Student: Which surface of the target does this minibinder cover?

Tutor: The target is a DUF1273 domain-containing protein from an Acidobacteriota bacterium. The 68-residue binder lays its second and third helices across two target helices and neighbouring loops, where hydrophobic side chains lie between charged ones. All structures and outcomes here are computed predictions, untested by experiment.

Student: Here is the target sequence: MIIALAGRRVDAPNAAVERFPEKNLDRVRDEIASFLVTSGAKTLVCAAACGADIIALEQAALLGLRRRIVLPYDRMAFKTSSVIDRPGDWGDRYDRIVAEVDALGDLIEYHHDQDNDETYFATNNDILNQAVELGAELKTETAALVVWNGESRGAADVTGHFREEANRRGMPVTEIITV

And here is the starting binder: QTMAELFARLSPEDQAKQLRFLEGLLANYEEARAAGEEDPDEQLEYFERLLAVARGIMERIIERRRQQ

The change p.Arg20Pro replaces an arginine in binder helix 2 that only grazes target Thr38. Suppose I claim this variant binds better. Do you agree?

Tutor: I agree, it is predicted to bind better, and it becomes the working design. Proline also just grazes target Thr38, so the contacts do not explain the gain.

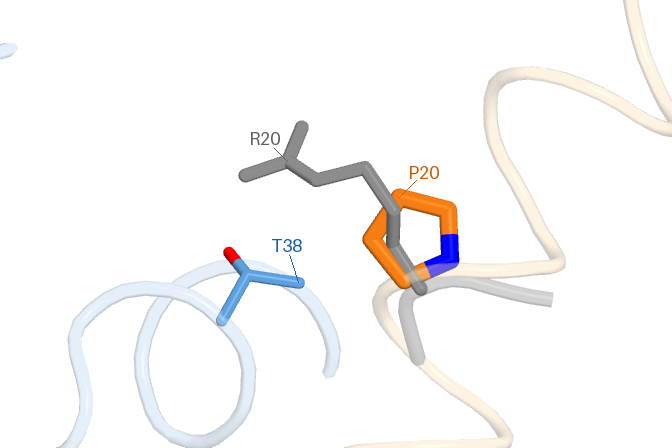
The change p.Arg20Pro beside target Thr38, with the old side chain gray, the new one orange and target residues blue. These views use one predicted model apiece and draw its polar contacts as dashes; the text counts only contacts that most of the models share.

Student: Next door, binder Phe21 rests against target Ser34 and Val37. Which way does binding move with p.Phe21Val?

Tutor: Upward, in the prediction, and the change is kept. Valine holds on to target Ser34 but gives up Val37. A compact side chain may let the helices fit together more comfortably than the ring does.

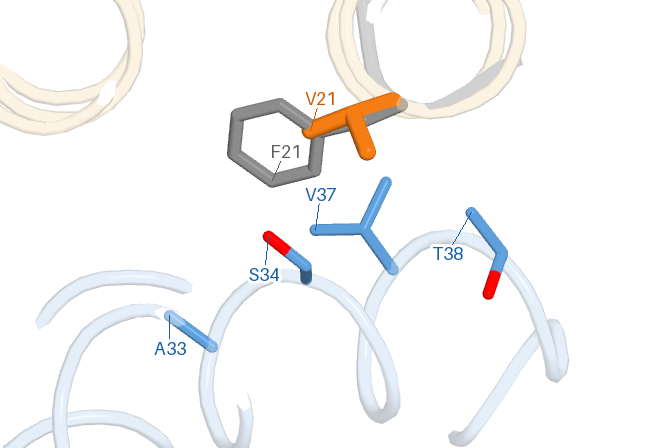
The change p.Phe21Val with target Ala33, Ser34, Val37 and Thr38.

Student: In binder helix 3, Arg49 lies against target Leu62 and hydrogen-bonds to its backbone. What happens with p.Arg49Glu?

Tutor: Predicted binding deteriorates sharply, so arginine stays. The variant cannot be placed reliably on the target. Glutamate is shorter and cannot donate a hydrogen bond to a backbone carbonyl, so it probably removes an anchor.

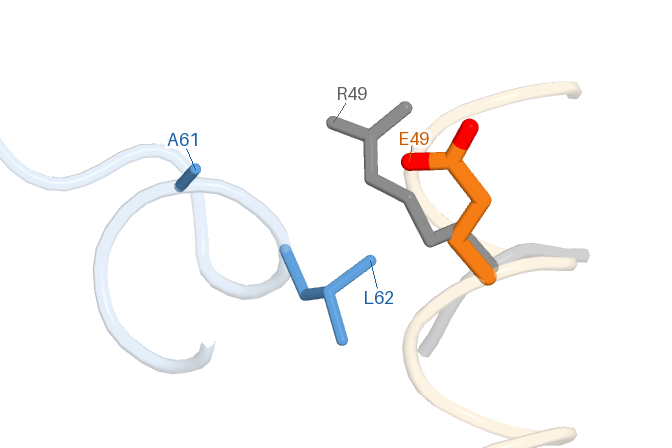
The p.Arg49Glu variant laid onto the earlier pose, with target Ala61 and Leu62.

Student: Binder Asn28, in helix 2, makes only glancing contact with target Lys42. Is p.Asn28Leu a gain or a loss?

Tutor: A predicted gain, and it joins the working design. Leucine settles against target Leu63, which binder Tyr46 and Leu50 also touch. It plausibly extends a hydrophobic cluster that shields this target side chain from water.

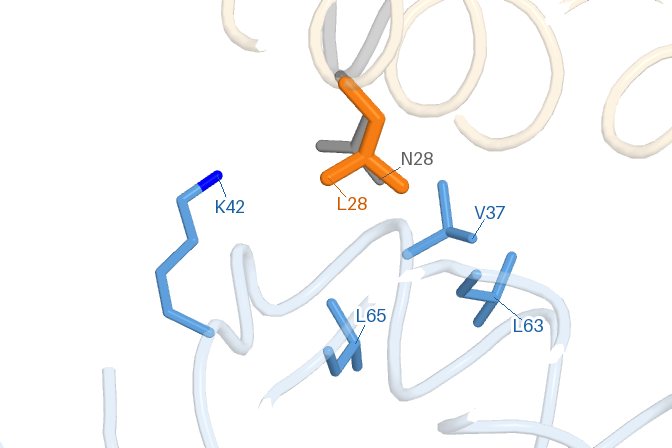
The change p.Asn28Leu among target Val37, Lys42, Leu63 and Leu65.

Student: Binder Arg64, in helix 3, leans on target Arg27 and forms a salt bridge with target Asp30. Is p.Arg64Tyr an improvement or a regression?

Tutor: A large computed regression, so it is dropped. Tyrosine still meets target Arg27, but the salt bridge is gone. That suggests the positive charge matters here and packing alone cannot replace it.

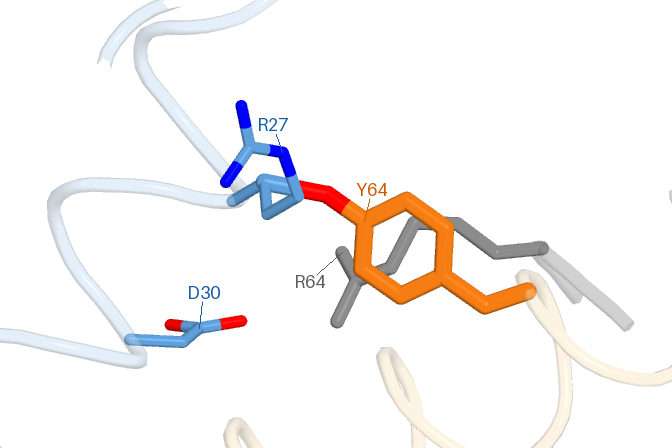
The change p.Arg64Tyr with target Arg27 and Asp30.

Student: Binder Glu31, in helix 2, makes a salt bridge with target Lys42. My claim is that p.Glu31Asp beats the working design. Agree or disagree?

Tutor: Disagree; predicted binding is about equal, and glutamate stays. Aspartate keeps the bridge to target Lys42, perhaps because the flexible lysine can adjust to a shorter acidic partner.

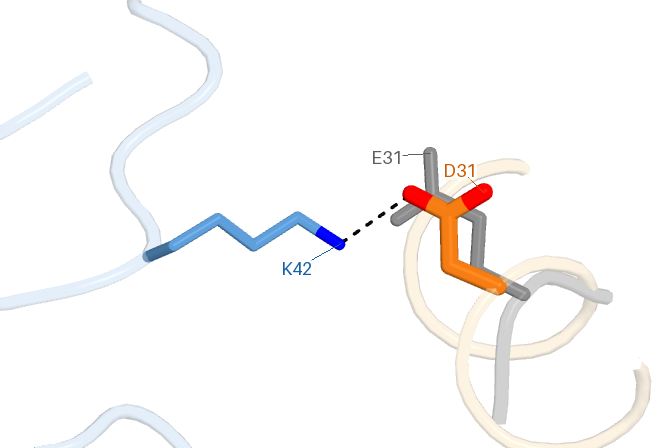
The change p.Glu31Asp beside target Lys42.

Student: Binder Arg55, in helix 3, has no lasting contact with the target. Where does p.Arg55Lys take binding?

Tutor: Nowhere; the prediction stays flat, and arginine remains. Lysine finds no steady partner either, as seems reasonable for a swap of positive residues outside the interface.

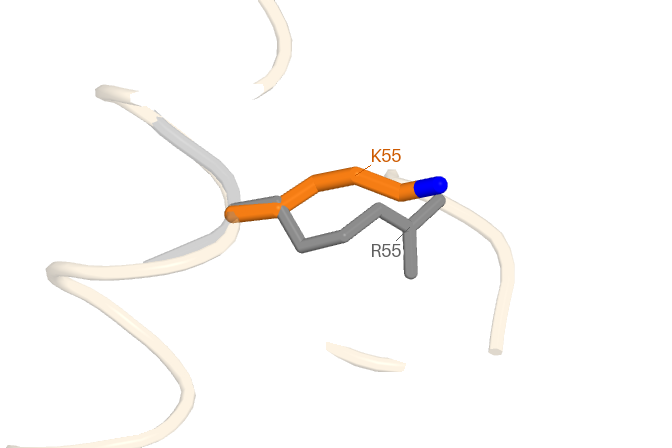
The change p.Arg55Lys, with no target residue near enough to draw.

Student: Arg9, in binder helix 1, also lacks a steady target contact. What happens when the binder carries p.Arg9Gln?

Tutor: Binding is expected to stay level, and the change is not adopted. Glutamine does not engage the target, so the charge at this position seems to matter little.

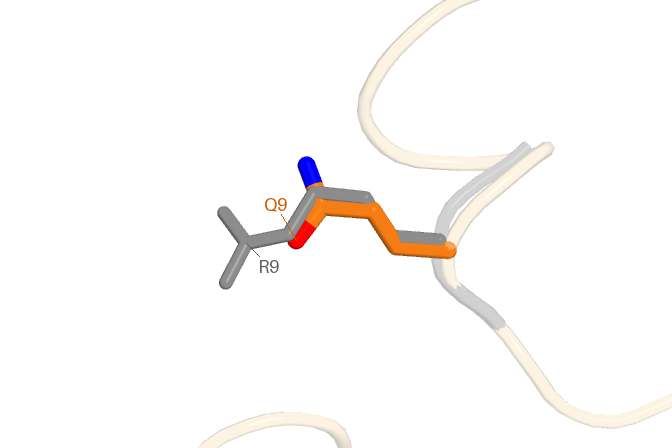
The change p.Arg9Gln, with no target residue in drawing range.

Student: Binder Leu25, in helix 2, sits against target Val37. Would you call p.Leu25Val a gain or a loss?

Tutor: Seemingly neither; the prediction is a wash, so leucine stays. Valine still reaches target Val37, which suggests that either hydrophobic side chain is enough for this contact.

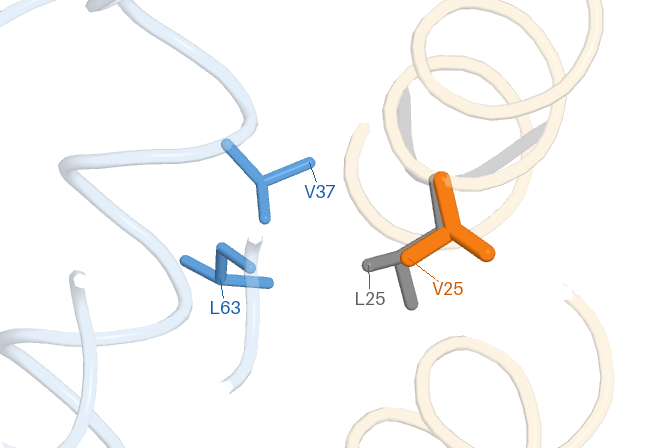
The change p.Leu25Val with target Val37 and Leu63.

Student: Ala4, in binder helix 1, makes no consistent contact with the target. Is p.Ala4Pro an improvement or a regression?

Tutor: Neither; it is modelled on par with the working design, which keeps alanine. Proline adds no steady contact. It can disrupt a helix, but is probably tolerated this close to the start of one.

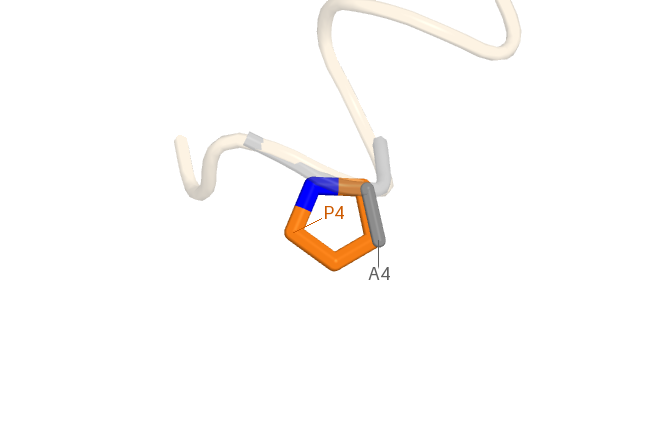
The change p.Ala4Pro, with no target residue close enough to show.

Student: Binder Leu50, in helix 3, presses against target Leu63. Say I claim that p.Leu50Thr binds better. Do you agree?

Tutor: I disagree; it is predicted to bind far worse, and leucine stays. Threonine touches target Val37 and Leu63, but the binder shifts. Its Tyr46 now meets target Lys42, and its Arg49 gains contact with target Leu63 and a hydrogen bond to the backbone of target Ala61. Meanwhile, binder Leu25, Leu28 and Glu31 lose their respective target partners, Val37, Leu63 and Lys42. The smaller, more polar threonine apparently cannot support the arrangement that keeps both helices seated.

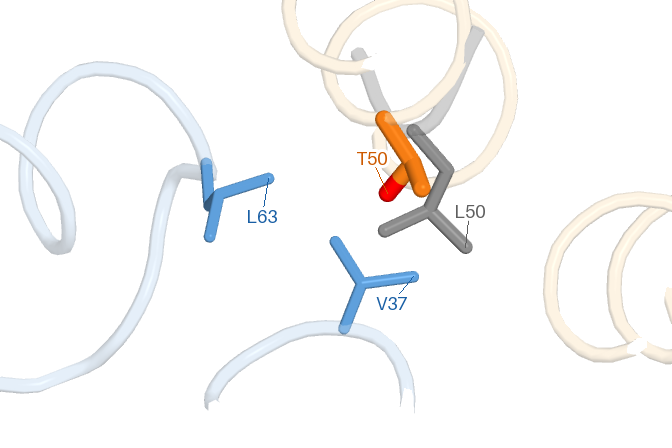
The change p.Leu50Thr with target Val37 and Leu63, the old binder laid onto the new pose.

Student: Further along that helix, binder Ile57 rests on target Asp30. Which direction does binding move with p.Ile57Lys?

Tutor: Steeply downward in the prediction, so isoleucine is retained. Lysine near aspartate may look attractive, but no dependable bound arrangement emerges. One possibility is that the site needs isoleucine's compact nonpolar shape, and that partly burying a charge costs too much.

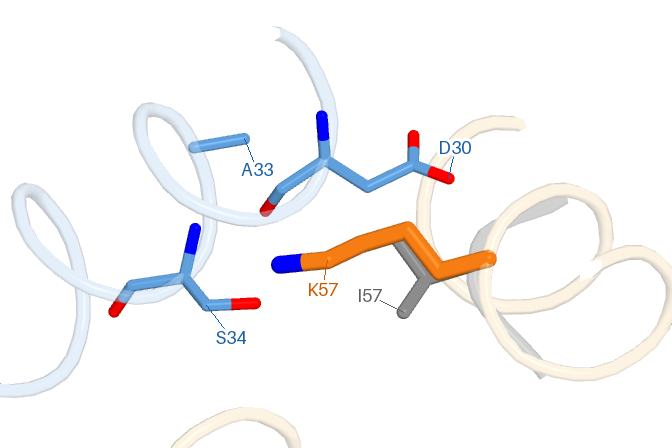
The p.Ile57Lys variant laid onto the earlier pose, with target Asp30, Ala33 and Ser34.

Student: Binder Leu51, also in helix 3, has no stable target contact. What does p.Leu51Val do to binding?

Tutor: Modelled binding stays level, and the working design is unchanged. Valine has no stable contact either. Unlike its neighbour, binder Leu50, this position probably points away from the interface.

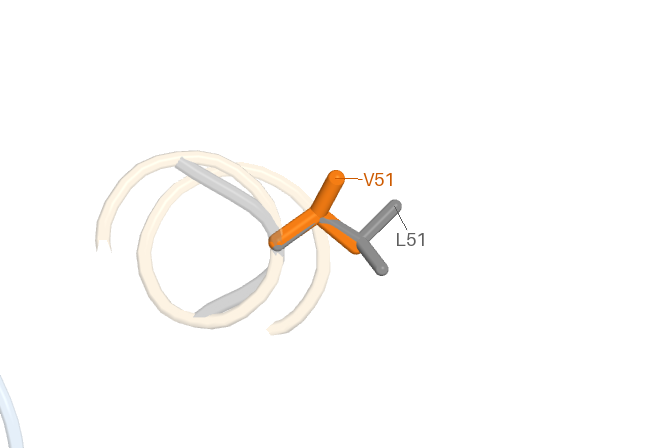
The change p.Leu51Val, with no target residue near enough to appear.

Student: Leu19 lies in binder helix 2 without a regular partner on the target. Is p.Leu19Arg a gain or a loss, in your view?

Tutor: Neither, by the prediction, so leucine remains. Even the long arginine picks up no steady contact, which may be why the added charge makes little difference.

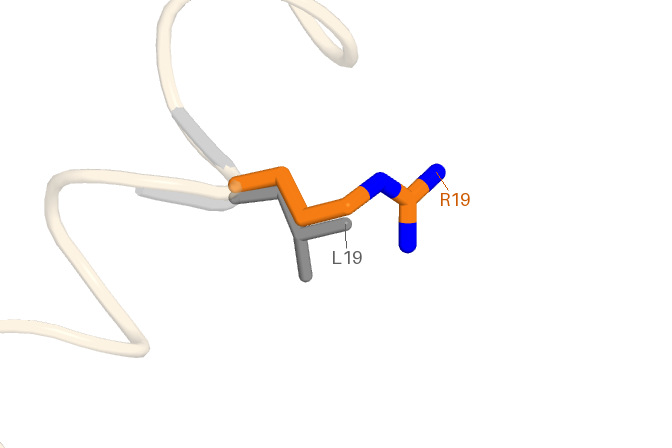
The change p.Leu19Arg, with no target residue within drawing distance.

Student: Back in helix 2, binder Leu28 lies against target Leu63. Is p.Leu28Asp an improvement or a regression?

Tutor: A large predicted regression, and leucine is kept. Aspartate forms a salt bridge with target Lys42, but both this position and binder Tyr46 stop packing against target Leu63. Since leucine also outperforms asparagine, hydrophobic cover seems worth more here than a polar group, even one that pairs charges.

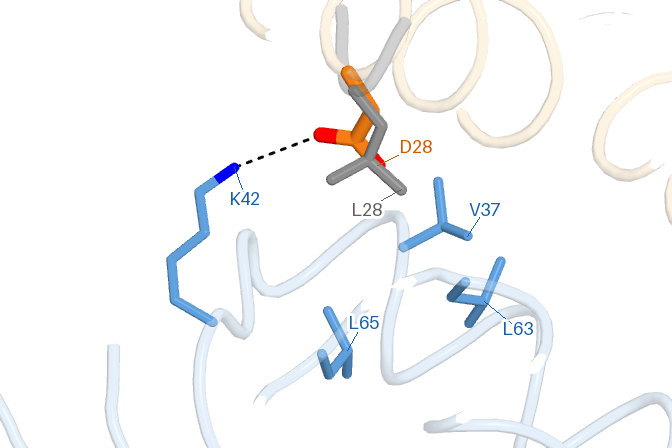
The change p.Leu28Asp among target Val37, Lys42, Leu63 and Leu65.

Student: Binder Gly24, in helix 2, just brushes target Val37. I claim p.Gly24Tyr makes a better binder. Agree or disagree?

Tutor: Disagree; computed binding is far worse, so glycine stays. Tyrosine makes fuller contact with target Val37, but the binder moves. Its Ile57 gains contact with target Ser34, while its Leu25 leaves target Val37. Binder Glu31 also loses its salt bridge to target Lys42, and binder Tyr46 its hydrogen bond to the backbone of target Leu63. The ring probably acts as a wedge where there is little room.

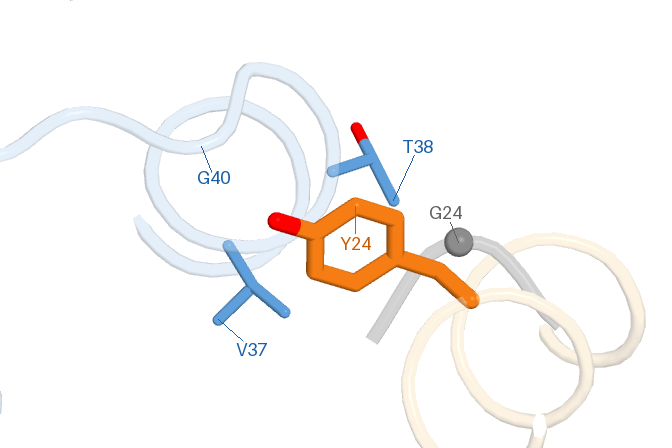
The change p.Gly24Tyr with target Val37, Thr38 and Gly40, the old binder laid onto the new pose.

Student: Binder Pro20, in helix 2, lightly touches target Thr38. Which way does binding move with the reversal, p.Pro20Arg?

Tutor: Nowhere; predicted binding stays flat, and proline remains. Arginine makes the same faint contact with target Thr38. Proline's earlier advantage may depend on the surrounding sequence or reflect variation in the predictions; the contacts do not settle it.

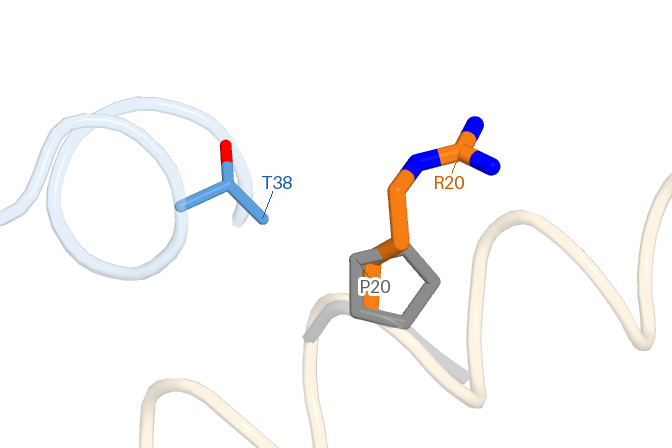
The change p.Pro20Arg beside target Thr38.

Student: Which design comes out best overall?

Tutor: The one carrying p.Arg20Pro + p.Phe21Val + p.Asn28Leu. It is predicted to bind far better than the starting binder, with a confidently modelled interface. Its sequence is: QTMAELFARLSPEDQAKQLPVLEGLLALYEEARAAGEEDPDEQLEYFERLLAVARGIMERIIERRRQQ

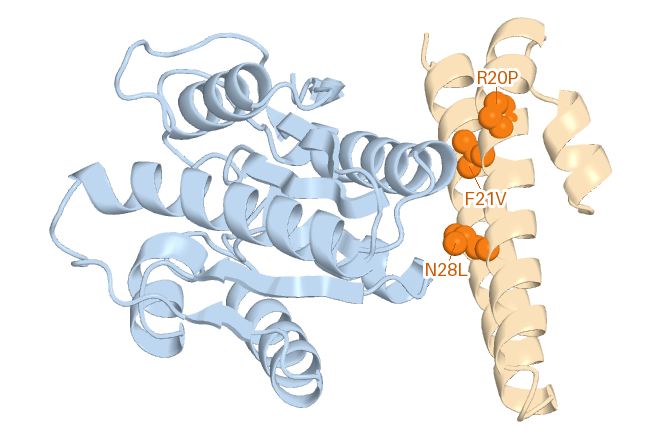
The whole final complex, with the target pale blue, the binder pale orange and the side chains changed by p.Arg20Pro + p.Phe21Val + p.Asn28Leu as orange spheres.

Student: So what does this target want from a binder?

Tutor: The predictions favor a hydrophobic centre. Binder Leu28, Tyr46 and Leu50 gather around target Leu63, and binder Val53 covers target Leu62. Leucine or valine serves at binder position 25, against target Val37. At binder position 21, valine is preferred to phenylalanine, and in the best design it meets target Ser34 and Thr38. Binder Ile57 supplies nonpolar packing against target Asp30.

Around that centre, they favor specific polar partners: binder Arg49 for the backbone of target Leu62, and binder Arg64 for target Asp30. Either acidic residue at binder position 31 pairs with target Lys42. Binder Tyr46 also hydrogen-bonds to the backbone of target Leu63, and binder Arg60 bridges to target Asp30 despite lying near the like-charged target Arg29. No variant tests those two binder residues or Val53.

The predictions argue against a bulky ring at binder position 24, small polar or charged replacements for the leucines at 28 and 50, lysine at 57, and giving up the arginines at 49 and 64. They are indifferent to the changes tried outside the interface. Above all, they favor side chains that fit while leaving the existing contacts of both helices in place.